The target is a FeoA-like domain protein from Tissierellia, a member of a family associated with ferrous iron transport.

Target sequence: MNLALVPLNEDFEIIKIKSIKDDAQKKLLNNMGFVEGALVSVVSESHGNLIVKIKGSRVAIGKDIAMRIMVNHI

The binder is a nanobody, starting from this sequence: QLQLVESGGGLVQAGGSLRLSCTASGRTYWMGWFRQGPGKEREFVALISRSGRITYYADSVKGRFTISRDNAKNTLYLQMNSLKSEDTAVYYCAASNIANEQVVPLDYWGKGTRVTVSS

In silico complex, binder last:
Amino acid sequence: MNLALVPLNEDFEIIKIKSIKDDAQKKLLNNMGFVEGALVSVVSESHGNLIVKIKGSRVAIGKDIAMRIMVNHI
Amino acid sequence: QLQLVESGGGLVQAGGSLRLSCTASGRTYWMGWFRQGPGKEREFVALISRSGRITYYADSVKGRFTISRDNAKNTLYLQMNSLKSEDTAVYYCAASNIANEQVVPLDYWGKGTRVTVSS
């Protein structure tokens, strides 16, 4: 399932990040820790836009990016 | 080192209004407000783009709170109207120095300003 659909305040594991054409966005996500195997939790959602916690940081993620991050239950 | 300093917190009666400010020591892109109530995790309140044209609000504050900014003063504002006891929290200013519309690292935080809403 994608990150935009998960329940709030629960840890999920990133399985796959679907193709992102913007290389700057892709590198930024990787630098923030959005990589396969990383743990992420959604702390807020509004119209598909997310605030997430990853590696101790809070990151706001737009709807299009959130739908490309595939996660699974721990 | 980008630094954020909040001000404007205080004691206010339910139904009242309060305006928070946050001054940044340098250039910011996305900025926002978060809050932490007693015994709760820090929660999202509002977020605003650098231009001020794109805003997001938590459902619990939508229609009552207005986020705005003055880039000439490097200052973020939160106008809080129709305050409720549930709005009692420490309010934190947050910012990104990354110019990206879809991935916004909120790496910079102030120390917070306390808002107490009495009933």

Numbering runs sequentially along each chain, not by an antibody scheme. All structures and binding effects here are computed, and none is measured.

The site has a largely hydrophobic helical patch, made of target Q25, L28, L29, M32 and I65, beside strands carrying target S44, N49, I51, K53, R58 and A60. In the starting model, binder Q102, V104 and L106 in CDR3 make main-chain hydrogen bonds to target G62, A60 and R58, much like an added strand. Binder I98, N100, V103 and P105 lie against the helical patch, while the framework covers the strands.

## Variant 1: positions 102 and 107

Together, Q102→W and D107→F are predicted to be strongly deleterious against the start, our first reference. Binder Q102 rests against target Q25 and I65, while binder D107 only grazes target M32 and S57. With both aromatics in place, the complex cannot be modelled reliably, and neither edit can be blamed alone.

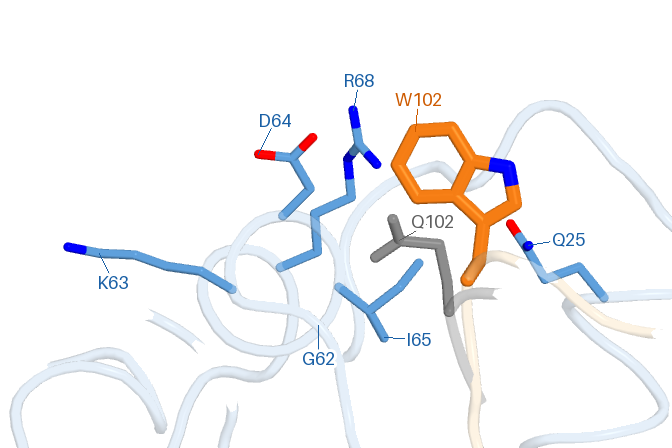
Binder Q102→W near target Q25, G62 and I65, with the old side chain gray, the new one orange and target residues blue. Each close-up shows one of several predicted models, with close polar atoms joined by dashes; the description keeps to bonds found in a majority of the models.

## Variant 2: positions 102 and 106

Pairing Q102→Y with L106→Q is predicted to be strongly deleterious. These positions make the outer main-chain bonds, to target G62 and R58, and the variant has no dependable binding mode. Both new residues could in principle make those bonds, so the trouble presumably comes from their side chains.

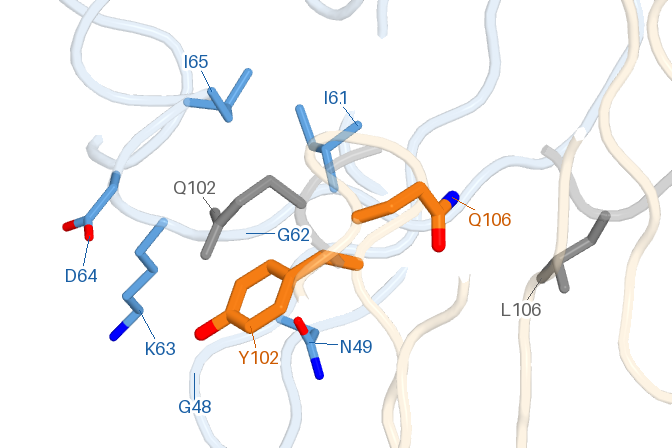
Binder Q102→Y and L106→Q, with target N49, I61, G62 and I65.

## Variant 3: position 103

For V103→F, the prediction is strongly deleterious. The valine nestles among target L28, L29 and I65, whereas phenylalanine yields no trustworthy placement. The ring suits the patch's hydrophobic character, but is probably the wrong size or shape.

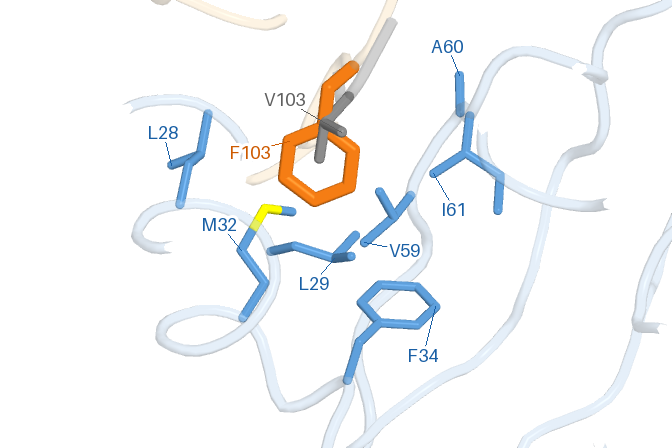
Binder V103→F beside target L28, L29, M32 and I61.

## Variant 4: positions 98 and 104

I98→V with V104→I is predicted to be beneficial, and both edits enter the reference. Binder 98 loses a carbon but still touches target L28. Binder 104 gains one, keeping its packing and main-chain bond with target A60, and binder V103 now also reaches target Q25. The loop may settle a little better, though the two contributions cannot be separated.

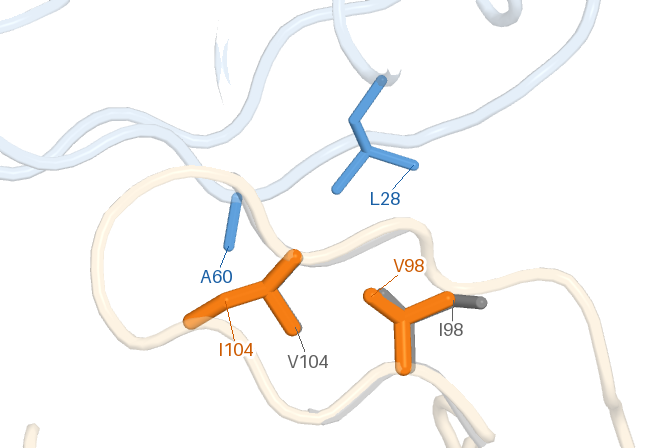
Binder I98→V and V104→I, with target L28 and A60.

## Variant 5: position 102

On its own, Q102→F is predicted to be strongly deleterious. Where glutamine lies against target I65 and Q25 and pairs with target G62, phenylalanine leaves the docking uncertain. An aromatic here is thus enough to do harm, which may account for part of variants 1 and 2.

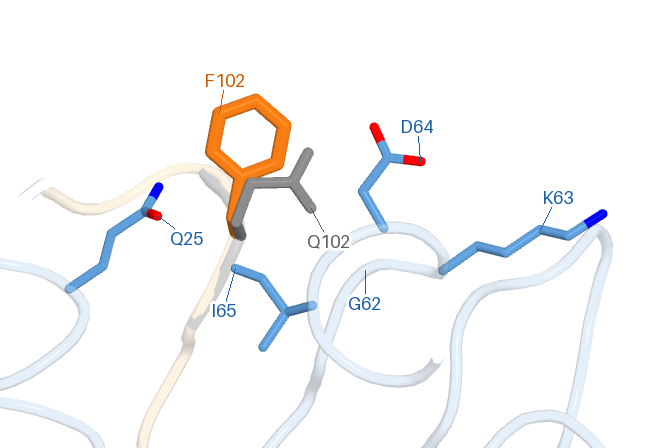
Binder Q102→F near target Q25, G62 and I65.

## Variant 6: positions 98 and 106

The predicted effect of V98→S plus L106→E is strongly deleterious. The edits replace nonpolar side chains that touch target L28 and R58, respectively. Glutamate might seem a natural partner for that arginine, but no reliable complex emerges to support a salt bridge. Lost hydrophobic packing at either position is a plausible cause.

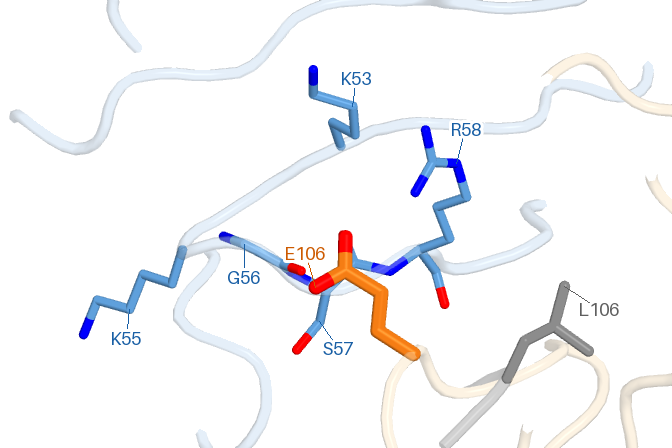
Binder L106→E, laid onto the reference pose, near target K53, K55 and R58.

## Variant 7: position 103

V103→I is predicted to be beneficial and is carried forward. Isoleucine keeps valine's contacts with target Q25, L28, L29 and I65, and in this model extends to target M32 and I61. The extra carbon probably fills the hydrophobic hollow more completely while preserving the branch at the β-carbon.

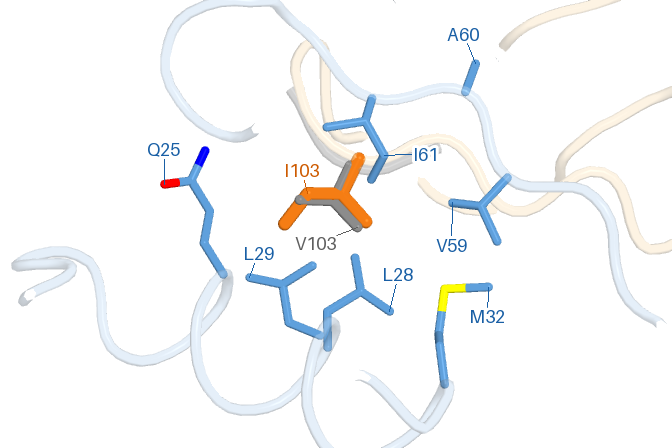
Binder V103→I among target Q25, L28, L29, M32 and I61.

## Variant 8: position 102

Q102→V comes out as strongly deleterious in the prediction. Valine retains both the main-chain bond to target G62 and the contact with target I65, and binder Y56 even gains a hydrogen bond to target N49. The contacts do not explain the loss, but bulk is evidently not the only concern at 102.

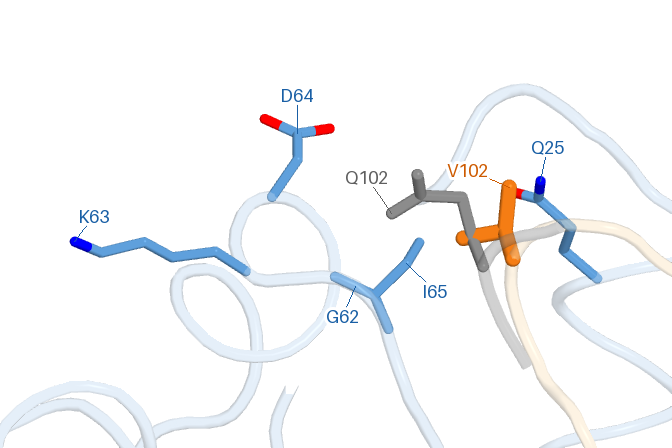
Binder Q102→V beside target Q25, G62 and I65.

## Variant 9: positions 102 and 105

Combining Q102→Y and P105→W is predicted to be strongly deleterious. In the reference, the glutamine meets target G62 and I65 and the proline leans on target M32, but the variant cannot be placed with confidence. This fits the other aromatics at 102, so it says little about tryptophan at 105.

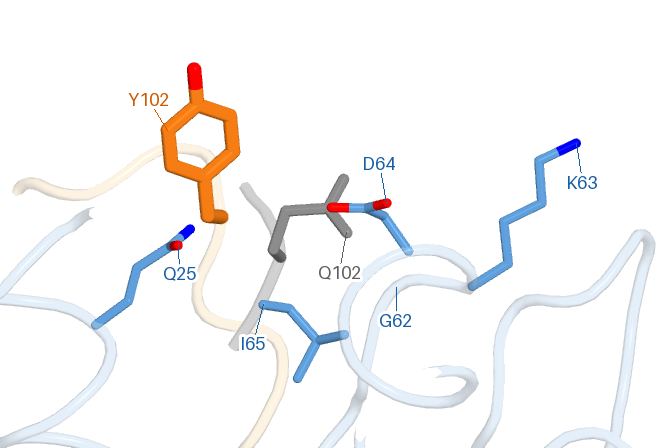
Binder Q102→Y, superposed on the reference pose, with target Q25, G62 and I65.

## Variant 10: position 56

Y56→R is predicted to be strongly beneficial, and this variant becomes the reference. Arginine lies against target N49, as tyrosine does. The new contacts are elsewhere: binder D59 hydrogen-bonds to target S46, and binder L106 packs against target R58. The arginine itself shows no salt bridge, so its flexibility may simply let the framework seat better.

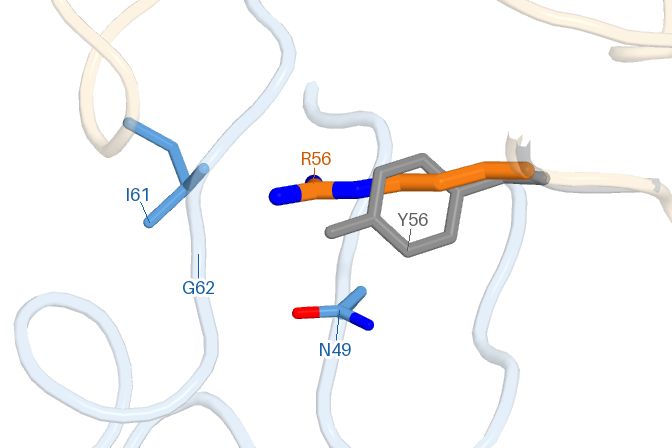
Binder Y56→R with target N49, I61 and G62.

## Variant 11: position 103

The isomer swap I103→L is predicted to be strongly deleterious. Leucine keeps target L28 and L29 and picks up M32, but loses target Q25, I61 and I65. Binder L106 also stops packing against target R58. Since the two side chains are the same size, the position of the branch is the likely cause.

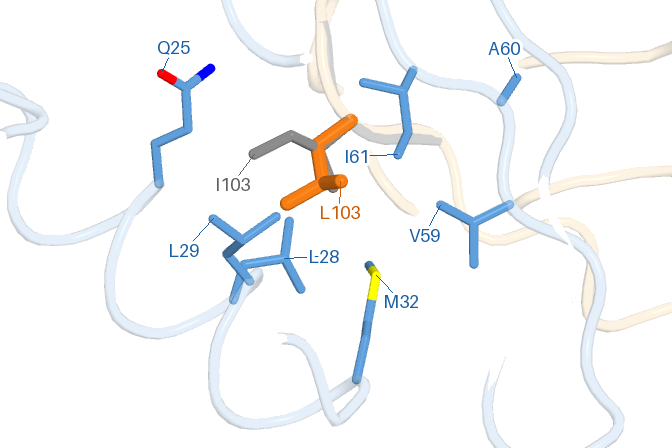
Binder I103→L among target Q25, L28, L29, M32 and I61.

## Variant 12: positions 47 and 56

With L47→I and R56→F, the predicted result is strongly deleterious. Binder 47 still just brushes target A60, and binder 56 still meets target N49. However, both contacts gained in variant 10 disappear. That points toward the return of a ring at 56, although the edit at 47 may contribute.

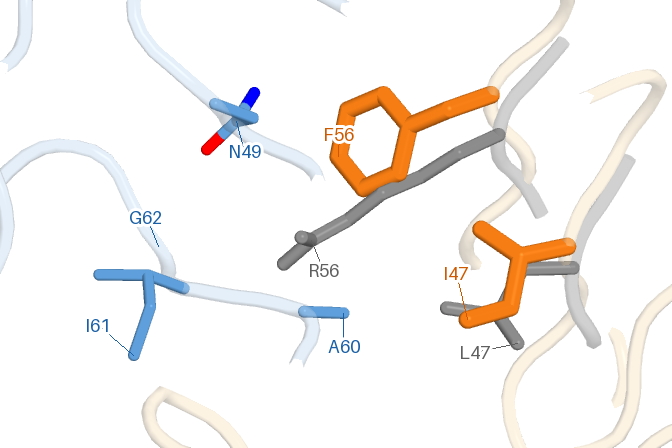
Binder L47→I and R56→F, with target N49 and A60.

## Variant 13: position 105

P105→G is predicted to be strongly deleterious. Glycine removes the ring that touches target M32, and the model no longer finds a convincing arrangement. Proline also restricts the backbone, so the edit may cost both packing and loop rigidity.

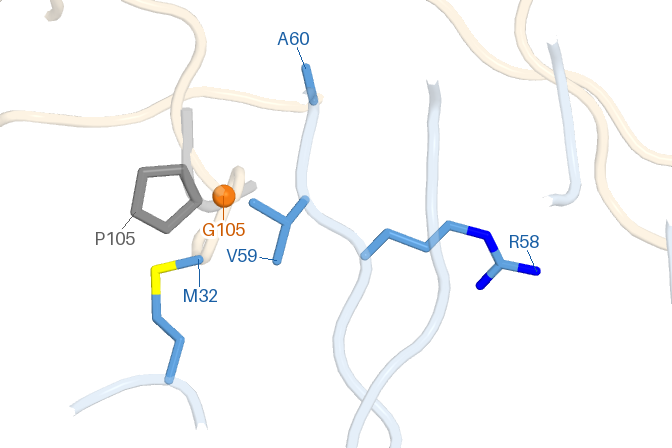
Binder P105→G, overlaid on the reference pose, near target M32, R58 and V59.

## Variant 14: position 47

A strongly deleterious effect is predicted for L47→F. Phenylalanine makes fuller contact with target A60, which leucine hardly reaches. Yet binder F34 loses target R58, and binder D59 loses its bond to target S46. The ring may prop the framework away from the strands, gaining a local contact at the expense of the wider fit.

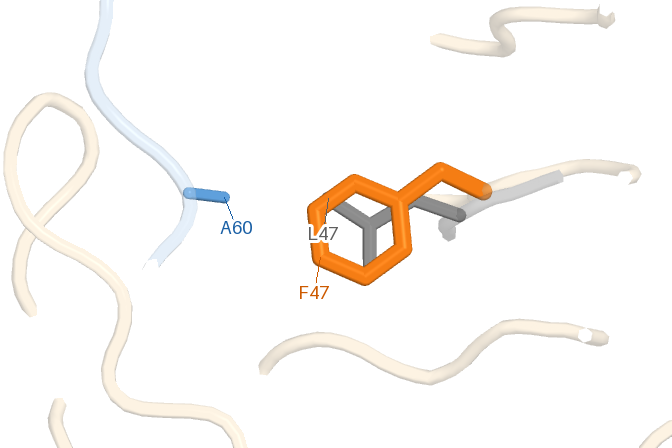
Binder L47→F next to target A60.

## Variant 15: position 103

I103→W is predicted to be strongly deleterious. Isoleucine fits among target Q25, L28, L29, I61 and I65, while tryptophan gives no credible complex. As with phenylalanine, the hollow seems unable to take a broad, rigid ring.

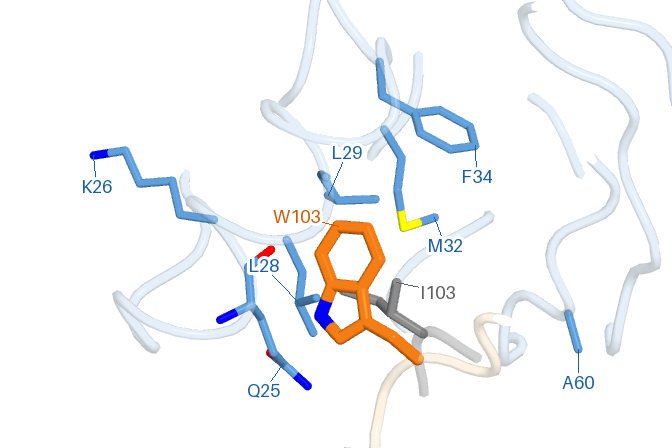
Binder I103→W, laid onto the reference pose, with target Q25, L28, L29 and M32.

## Variant 16: positions 47 and 100

Made together, L47→Y and N100→L are predicted to be strongly deleterious. Tyrosine meets target I51, in place of leucine's slight touch on target A60. Binder N100 hydrogen-bonds to target Q25 and contacts target L28, whereas its replacement only rests against Q25. Binder P105 gains contact with target L28. The lost hydrogen bond may matter, but variant 14 suggests that a ring at 47 could suffice.

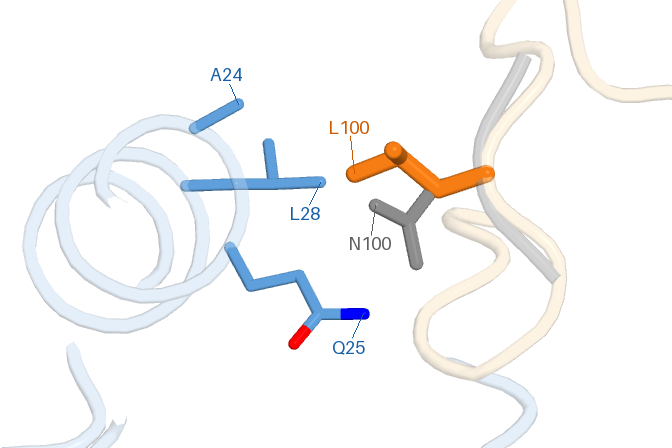
Binder N100→L beside target A24, Q25 and L28.

## Variant 17: position 103

For I103→Q, the predicted effect is strongly deleterious. Isoleucine's packing among target L28, L29, I61 and I65 gives way to a model too uncertain to interpret. Placing a polar amide among those nonpolar side chains is probably costly.

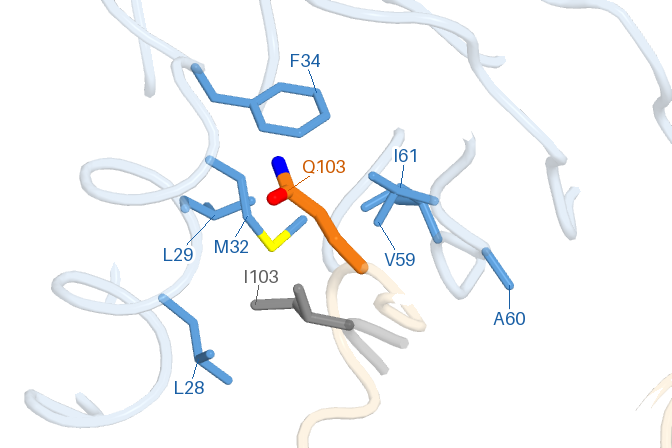
Binder I103→Q, superposed on the reference pose, among target L28, L29, M32 and I61.

## The best design

Variant 10 ranks highest, carrying Y56→R, I98→V, V103→I and V104→I. Together these are predicted to be strongly beneficial relative to the start, and the interface is modelled with confidence.

Final sequence: QLQLVESGGGLVQAGGSLRLSCTASGRTYWMGWFRQGPGKEREFVALISRSGRITRYADSVKGRFTISRDNAKNTLYLQMNSLKSEDTAVYYCAASNVANEQIIPLDYWGKGTRVTVSS

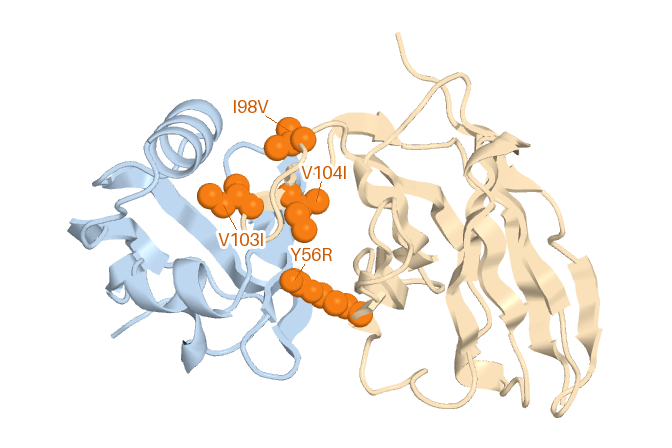
The whole final complex, with the target pale blue, the binder pale orange and side chains that differ from the start as orange spheres.

## What this target wants

The predictions favor a CDR3 whose backbone at 102, 104 and 106 pairs with target G62, A60 and R58. Binder 103 does best with a β-branched hydrophobic side chain, isoleucine ahead of valine. Glutamine is preferred at binder 102 and proline at 105. Binder V98 and I104 are favored as a pair, while the case for N100 and L106 rests on their contacts and on combined edits.

Over the strands, the models favor arginine at binder 56, beside target N49, and leucine at binder 47. Binder F34, F44 and W109 provide aromatic packing around target I51 and R58, binder E41 forms a salt bridge with target K53, and binder D59 bonds to target S46, though no variant tests these residues.

The predictions argue against aromatics at binder 47, 102 and 103, and probably at 56. They also disfavor valine at 102, leucine or glutamine at 103, and glycine at 105. Within the loop, they reward small adjustments of aliphatic shape over added bulk.